# Side-chain swaps in an antibody Fv against a RimJ/RimL family acetyltransferase

The target is a RimJ/RimL family N-acetyltransferase from Chitinophagaceae: MEIFASTPRLILREMIPADAPGMLALDGDPAVVQYVGGITISTLDEAREKIRFIRQQYASNRIGRWAVIEKSSNNFVGWAGLKLVTEPVHQQVNFYDVGYRFIPQYWGKGYATECAIASLKYGFEQLQPDYLYAWTDAGNAASAHVLTKVGFQLTDTFIHDGVPSNWFEISRVSWQSRIR

The starting binder is an antibody Fv: VH: QVQLQQSDAELVKPGASVKISCKASGYISNLGVLHWVKQKPEQGLEWIGYIISGNGNTKYNEKFKGKATLTADKSSSTAYMQLNSLTSEDSAVYFCKMAGQYYWGQGTTLTVSS VL: DIVMTQSQKFMSTSLGNRVSVTCKASQNVYSKLAWFQQKPGQSPKTLIYSASNRHSGVPDRFTGSGSGTDFTLTINNVQSEDLAEYFCQQLDSLPLTFGGGTKLEIK

A model of the two together, with the target as the first chain:
């Protein structure tokens, strides 16, 4: 089990099969998936399949979403991190996407911000792309706020699977100037 | 669970205007992005436009510019579509639909009688 | 505008059979296609999104396939409750456009 990042309150580690109850609590909640297709899961087997899919990305791409563990409780609180996007999205292909998702009881604690900061650091230091990207449903003001706060810039809008969406970018140069 | 509740059927005269409502309930504290769709009897579905409920920004199918006006009231989780200068061609069932979750309202039947 | 064509307006079948509803886009829409079911007097219900993914609560006998311009909704083991009209919709670019529909009748 590999640890990818440690923040003041969180451990970001390799997602493992034992995380299935946490994944079910996460993706089984309609409020969590509201802006990402609205499809909930209802069984542990479905949660295990999502974990298996993420773990296949570790093998194929040497990167994928991380389990987020709260240090004070040792509880699974969500997932965050980087994903290699291999299909075209908004005129980009083969790029790293920053994302995160948290169980609602852990919302409003600044955890999305902590994970986004850690994701940028890992991405630019370990993967070393020229840019990191993200996109959000245009109705998801909370996610857009987190991305802007950590240094992403809204550079365009587009339609993603019928959903008006915002496109965010941050260059390695811009990120380096922010952390000085 | 999320539900979209639309206003009741309308019977109106040519030349009038009508305002159809779409209200979210359940877990969702806001509508997000909402699409509007027209369905005439024995015909397919037509996309009218969308509204981003949080900031009021809209996009219209060119065919419906000037015919439809989309608005939203974030505090009540309610979106509205106003149809102006009604003719018999506007007689249809109108649906609201959440963009990101694929849930449809129950539909509002509009009858424009000459 | 992207034209979505469902060439079969009506289809007739028997209980337990397999049927395929086709949808053709006038240009590449990748996998950005949804299928809807509409029973008489009801609003549409999403069956398939992203060409092949079943929406929540949709029975396994509904499957979507295809990409690019040619798409198929397959209904295995047709049941009496599948009496409905089936629409495709492309979700790649504005204006969002629908197929003309295919009415499934059960004889």
């Amino acid at each position: 089990m590999e640890i990818f990042a440690s923040t003041p309150r969180l451990i970001l580690r390799e997602m493992i099969p034992a995380d299935a109850p946490g994944m079910l609590a996460l993706d089984g909640d309609p409020a969590v998936v509201q802006y990402v297709g609205g499809i909930t899961i209802s069984t542990l087997d479905e949660a295990r399949e999502k974990i298996r899919f993420i773990r296949q990305q570790y093998a194929s791409n040497r990167i994928g979403r991380w389990a987020v563990i709260e240090k004070s409780s040792n509880n699974f609180v969500g997932w965050a991190g980087l994903k290699l996007v291999t299909e075209p999205v908004h005129q980009q292909v083969n790029f790293y996407d920053v994302g995160y998702r948290f169980i609602p009881q852990y919302w409003g604690k600044g955890y999305a911000t902590e994970c986004a900061i850690a994701s940028l650091k890992y991405g630019f230091e370990q993967l070393q792309p020229d840019y990191l990207y993200a996109w959000t449903d245009a109705g998801n003001a909370a996610s857009a706020h987190v991305l802007t706060k950590v240094g992403f810039q809204l550079t365009d809008t587009f339609i993603h699977d019928g959903v008006p969406s915002n496109w965010f970018e941050i260059s390695r140069v811009s990120w380096q100037s922010r952390i000085r | 669970q999320v539900q979209l509740q639309q206003s009741d059927a309308e019977l109106v005269k040519p030349g009038a205007s009508v305002k159809i409502s779409c209200k979210a309930s359940g877990y969702i504290s806001n509508l997000g992005v909402l699409h509007w769709v027209k369905q005439k009897p024995e015909q397919g579905l037509e996309w009218i436009g969308y509204i981003i409920s949080g900031n009021g920004n809209t996009k219209y199918n060119e065919k419906f510019k000037g015919k439809a006006t989309l608005t939203a009231d974030k505090s009540s989780s309610t979106a509205y579509m106003q149809l102006n200068s009604l003719t018999s061609e506007d007689s249809a069932v109108y649906f609201c639909k959440m963009a990101g979750q694929y849930y449809w309202g129950q539909g509002t039947t509009l009858t424009v009688s000459s | 505008d992207i034209v979505m064509t469902q060439s079969q307006k009506f289809m007739s079948t028997s209980l337990g059979n397999r049927v395929s509803v086709t949808c053709k886009a006038s240009q590449n829409v990748y996998s950005k296609l949804a299928w809807f079911q509409q029973k008489p007097g009801q609003s549409p219900k999403t069956l398939i999104y992203s060409a092949s993914n079943r929406h929540s609560g949709v029975p396994d006998r509904f499957t979507g396939s295809g990409s690019g311009t040619d798409f198929t909704l397959t209904i295995n083991n047709v049941q009496s409750e599948d009496l409905a009209e089936y629409f495709c919709q492309q979700l790649d670019s504005l204006p969002l456009t629908f197929g003309g529909g295919t009415k499934l009748e059960i004889k």

The site includes helical Pro30 and Gln34, the neighboring loop residues Tyr35 and Gly37 to Ile39, Pro88, and Asp137 to Gly139. It also takes in Ile159 to Pro164, where Asp161 and Gly162 form a turn between two strands.

Binder residues are marked HC (heavy chain) or LC (light chain) and numbered sequentially along each chain, without an antibody numbering scheme. Unmarked residues belong to the target. Each variant is compared with the parent, the best design up to that point. Nobody measured binding here; every structure and outcome is a computed prediction.

## 1. HC Gly100→Ala and LC Lys32→His

HC Gly100, in CDR-H3, only grazes Gly37, Gly38 and Val163, while LC Lys32, in CDR-L1, packs against Asp161. With both swaps, the Fv is predicted to bind more strongly, and this variant becomes the parent.

HC Ala100 now rests against Tyr35, and LC His32 keeps the contact with Asp161. The added methyl may fill a small gap and steady the loop, but either swap could be responsible.

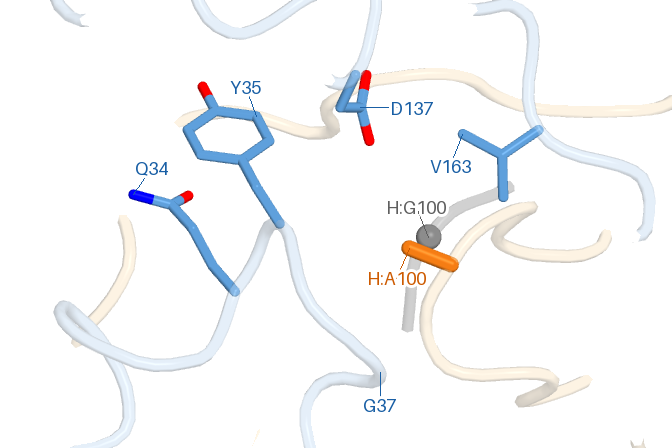
HC Gly100→Ala near Gln34, Tyr35, Gly37 and Val163, with the old side chain gray, the new one orange and target residues blue. Dashes in these pictures mark polar contacts in a single prediction; only those that persist from model to model count as bonds in the text.

## 2. LC His32→Tyr

The newly installed LC His32 sits against Asp161. Introducing tyrosine is expected to lower binding sharply, so histidine stays.

The model finds no convincing way to dock this variant. Lysine and histidine both fit here, and both can offer a nitrogen donor or positive charge to a carboxylate. Tyrosine cannot supply that charge, and its larger ring may crowd the turn.

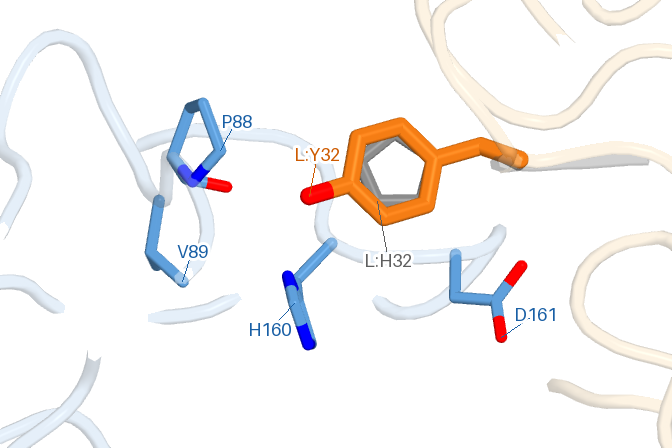
LC His32→Tyr laid onto the parent's pose, with Pro88, Val89, His160 and Asp161.

## 3. LC Leu94→Gly and LC Leu96→Arg

Both leucines are in CDR-L3: LC Leu94 packs against Ile159, and LC Leu96 brushes Ile159 and Gly162. The predicted interface is far worse than the parent's, and neither swap is kept.

No reliable pose emerges. Glycine removes a hydrophobic partner for Ile159, and arginine brings a long, charged side chain to a nonpolar spot. Either might be enough.

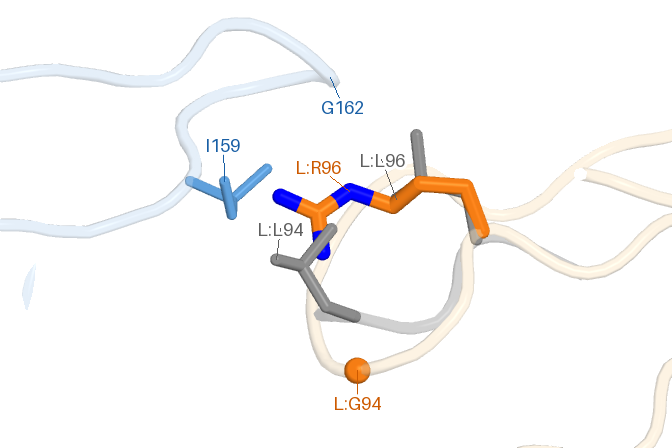
LC Leu94→Gly and LC Leu96→Arg overlaid on the parent's pose beside Ile159 and Gly162.

## 4. LC Asp92→Asn

LC Asp92, also in CDR-L3, has only a glancing contact with Ile159. The asparagine mutant looks like an improvement in the model and becomes the parent.

LC Asn92 touches Ile159 just as lightly, so the contacts do not explain the gain. Removing a negative charge from a loop that approaches Asp161 may ease repulsion.

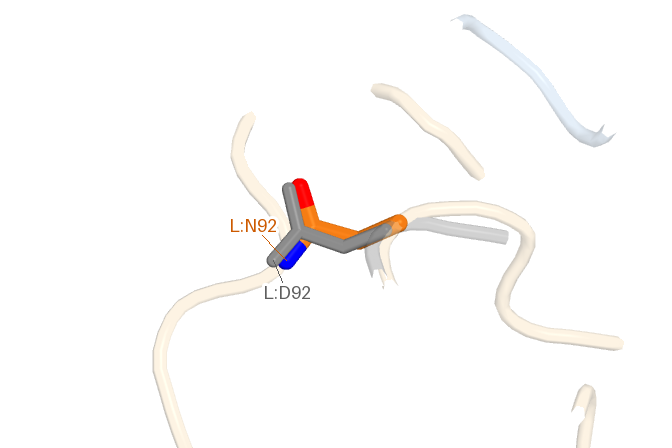
LC Asp92→Asn, with no target residue near enough to be drawn.

## 5. HC Ala99→Ser

HC Ala99, in CDR-H3, packs against Val163. Swapped into the parent, serine impairs predicted binding, so alanine is retained.

HC Ser99 makes a hydrogen bond to the Gly162 backbone in place of that packing. A hydroxyl must shed water to enter an interface, and the new bond probably does not repay both that cost and the lost nonpolar contact.

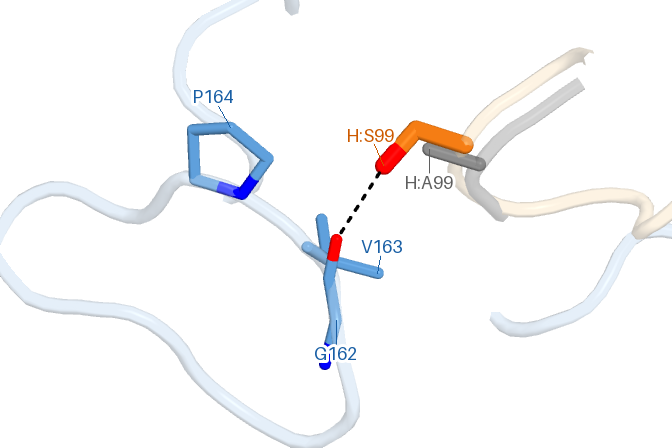
HC Ala99→Ser with Gly162, Val163 and Pro164.

## 6. HC Ile52→Phe and HC Tyr102→Gly

HC Ile52, in CDR-H2, leans on Ala138, and HC Tyr102, in CDR-H3, hydrogen-bonds to the Asp161 backbone. Together, the swaps are predicted to weaken binding severely, and the parent stands.

The variant has no dependable pose. Phenylalanine may be too bulky beside Ala138, while glycine strips away a whole side chain at the turn and may loosen CDR-H3. The two effects cannot be separated.

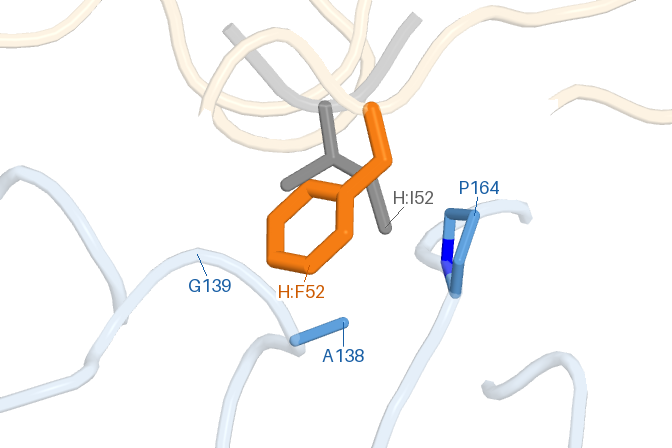
HC Ile52→Phe with Ala138, Gly139 and Pro164.

## 7. HC Asn30→Met and LC Tyr49→Phe

In this parent, HC Asn30 of CDR-H1 just skims Gln34 and Tyr35, and the framework residue LC Tyr49 packs against Ile39. Edited at both positions, the Fv is expected to bind about as strongly, so the parent is unchanged.

HC Met30 makes no lasting contact, while LC Phe49 still meets Ile39. The ring probably matters more than the hydroxyl there, although offsetting effects are possible.

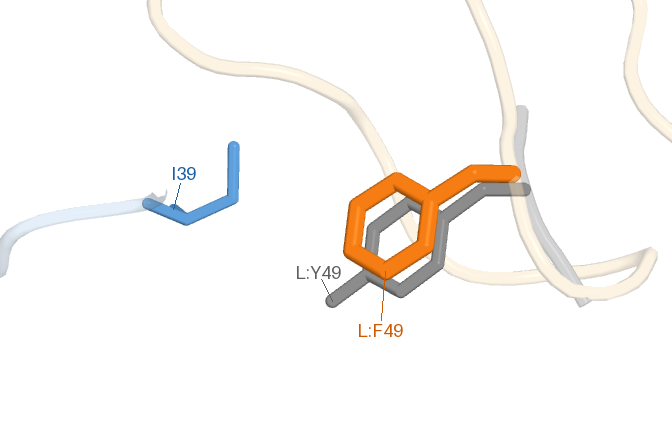
LC Tyr49→Phe beside Ile39.

## 8. HC Tyr50→Glu

HC Tyr50, in CDR-H2, lies against Pro164. Introducing glutamate greatly lowers predicted binding, and tyrosine stays.

The model cannot place the variant with confidence. Aromatic rings are good partners for proline, and glutamate likely forfeits that packing while bringing a charge to a nonpolar surface.

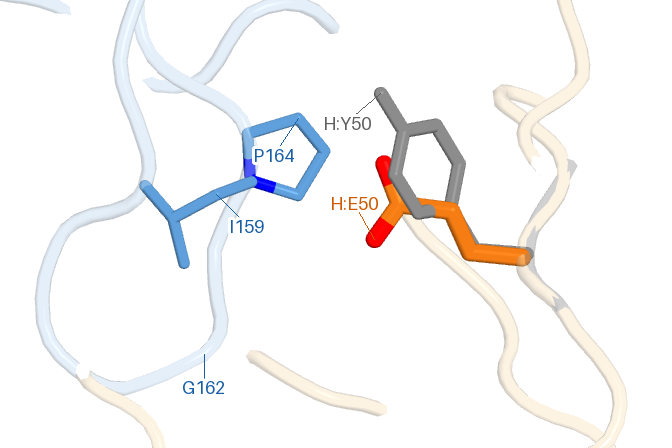
HC Tyr50→Glu superimposed on the parent's pose, with Ile159, Gly162 and Pro164.

## 9. HC Ile52→Tyr and LC Leu96→Phe

HC Ile52 contacts Ala138, and LC Leu96 sits at the fringe of Ile159 and Gly162. The computed interface is much poorer than the parent's, so both swaps are dropped.

Again there is no trustworthy pose. Each swap replaces an aliphatic side chain with a larger, rigid ring, so crowding is plausible at either position.

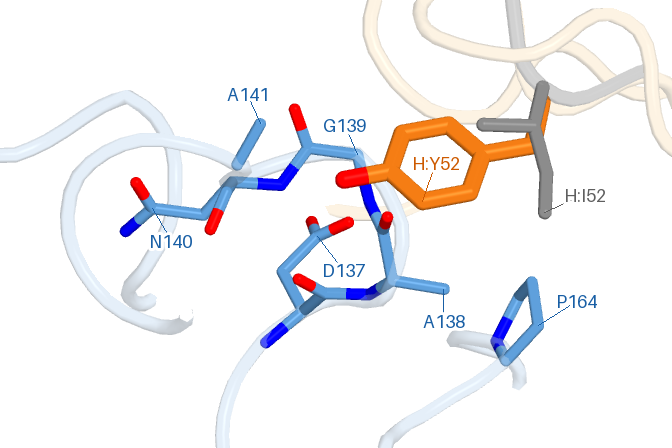
HC Ile52→Tyr laid onto the parent's pose, with Asp137 to Ala141 and Pro164.

## 10. HC Ile52→Trp and LC Ser50→Leu

HC Ile52 rests on Ala138, while LC Ser50, in CDR-L2, hydrogen-bonds to Asp161. Frankly, this mutant looks like a large step backward in the prediction, and it is set aside.

HC Trp52 reaches both Ala138 and Gly139, and LC Leu50 packs against Asp161 without the hydrogen bond. HC Tyr102 likewise trades its bond to the Asp161 backbone for packing, and LC His32 picks up His160. The added packing may be poor compensation for two lost bonds at Asp161. Tryptophan could also contribute: all three aromatics at HC 52 appear in much poorer variants, though always with a second swap.

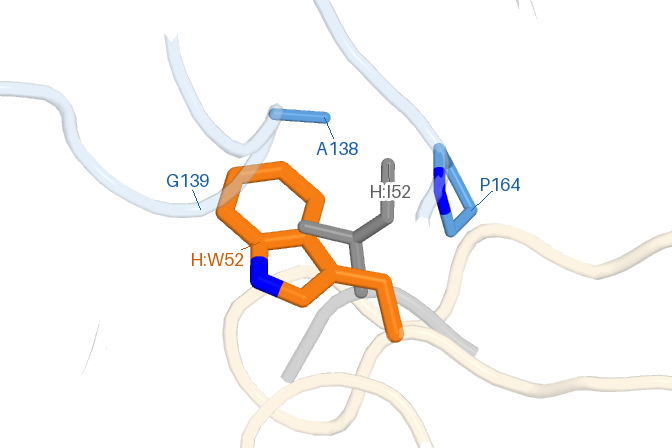
HC Ile52→Trp with Ala138, Gly139 and Pro164.

## 11. HC Val33→Tyr

HC Val33, in CDR-H1, packs against Pro164. Placed in the parent, tyrosine is predicted to impair binding badly, so it is not kept.

HC Tyr33 hydrogen-bonds to Asp137 and packs against Asp137, Val163 and Pro164, but the Fv shifts. HC Tyr27 loses Pro30, HC Ile52 loses Ala138, and HC Gln101 loses its bond to the Gln34 backbone. New contacts form between HC Ser29 and Pro30, HC Tyr103 and Ile39, and LC Tyr30 and His90. The ring seems to win its local contacts by pushing the Fv into a less favorable position.

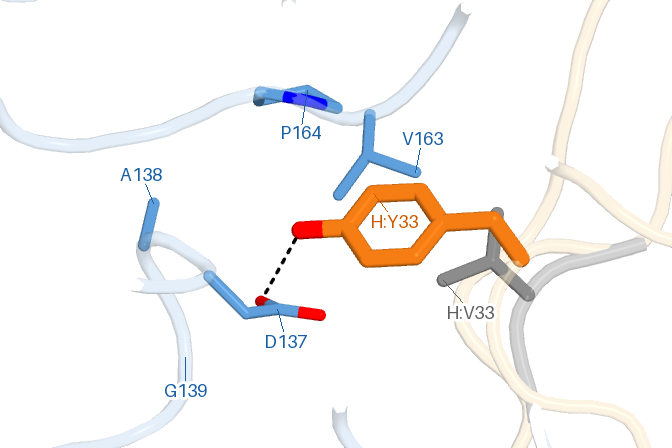
HC Val33→Tyr with the parent laid onto the new pose, showing Asp137 to Gly139, Val163 and Pro164.

## 12. HC Ile28→Thr and HC Val33→Thr

Within CDR-H1, HC Ile28 packs against Gln34 and HC Val33 against Pro164. The pair is worth a look, because it greatly improves predicted binding, and it becomes the parent.

HC Thr28 has no persistent contact, and HC Thr33 keeps Pro164, so the contacts do not account for the gain. Threonine preserves valine's size and branching, which may let it fit where tyrosine does not. The benefit could come from either position.

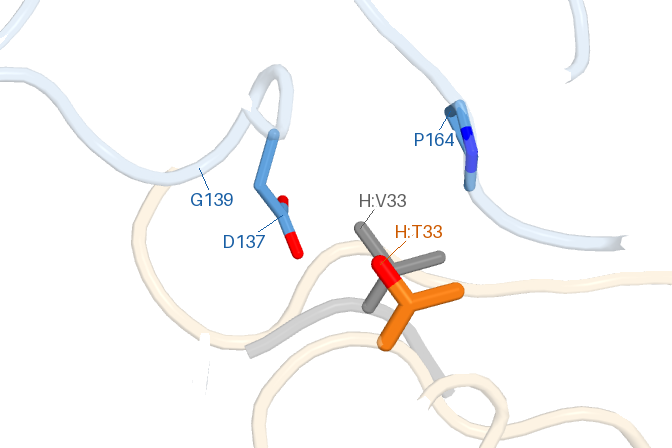
HC Val33→Thr with Asp137, Gly139 and Pro164.

## 13. LC Leu33→Ala

LC Leu33, in CDR-L1, makes only marginal contact with Asp161. With alanine here, the Fv is expected to bind about as well, and the parent is retained.

The contact stays marginal, and elsewhere HC Ala100 gains packing against Gly37. This side chain usually points into the light-chain core, which may explain why the interface hardly responds.

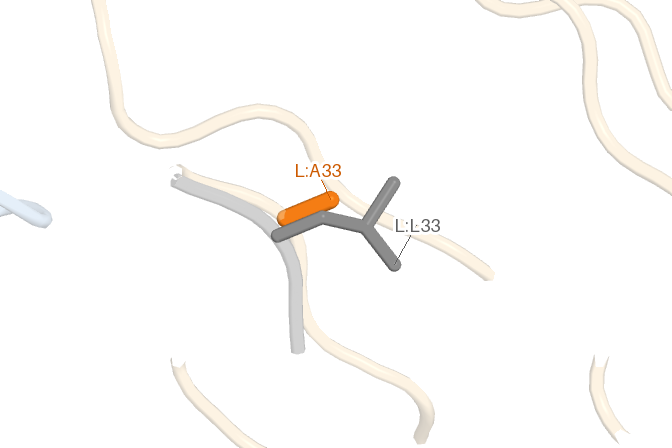
LC Leu33→Ala, with no target residue within drawing range.

## 14. LC Tyr30→Phe

LC Tyr30, in CDR-L1, packs against Pro88. Introducing phenylalanine leaves predicted binding essentially intact, so the parent stays.

LC Phe30 makes the same contact, suggesting that the hydroxyl adds little.

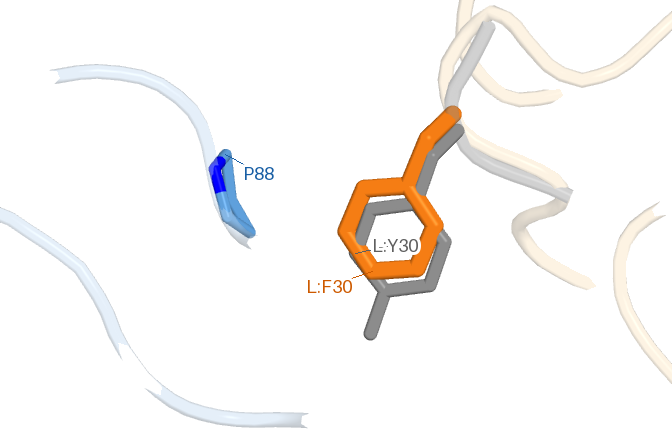
LC Tyr30→Phe beside Pro88.

## The final design

The best design is variant 12: VH: QVQLQQSDAELVKPGASVKISCKASGYTSNLGTLHWVKQKPEQGLEWIGYIISGNGNTKYNEKFKGKATLTADKSSSTAYMQLNSLTSEDSAVYFCKMAAQYYWGQGTTLTVSS VL: DIVMTQSQKFMSTSLGNRVSVTCKASQNVYSHLAWFQQKPGQSPKTLIYSASNRHSGVPDRFTGSGSGTDFTLTINNVQSEDLAEYFCQQLNSLPLTFGGGTKLEIK

It carries HC Ile28→Thr, HC Val33→Thr, HC Gly100→Ala, LC Lys32→His and LC Asp92→Asn. Its interface is modelled with confidence, and it is predicted to bind far better than the starting Fv.

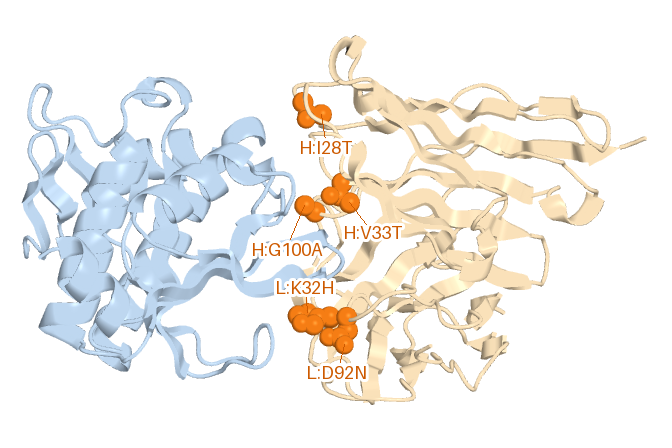
The final complex, with the target pale blue, the binder pale orange and the side chains that differ from the start as orange spheres.

## What this target wants

The predictions favor compact, polar partners around the Asp161–Gly162 turn. In the final model, LC His32 and LC Ser50 hydrogen-bond to Asp161, and HC Tyr102 to its backbone. HC His35 and the backbone of LC Leu91 bond to the Gly162 backbone. Nearby, neutral asparagine is preferred to aspartate at LC 92.

Around the turn, the predictions favor well-fitted packing: aromatic HC Tyr50 and small HC Thr33 on Pro164, HC Ile52 on Ala138 and Pro164, LC Leu94 on Ile159, and alanine at HC 99. Farther out, HC Asn30 and HC Gln101 hydrogen-bond around Gln34 and Tyr35, though the asparagine seemed replaceable in an earlier parent. Either tyrosine or phenylalanine appears to serve at LC 30 and LC 49, against Pro88 and Ile39.

The swaps to avoid are tyrosine at HC 33 or LC 32, glutamate at HC 50 and serine at HC 99. Aromatics at HC 52 and bulky or charged residues at LC 96 are also suspect, though seen only in pairs. On this surface, the predictions favor side chains that preserve the pose and its hydrogen bonds over larger ones that simply touch more of the target.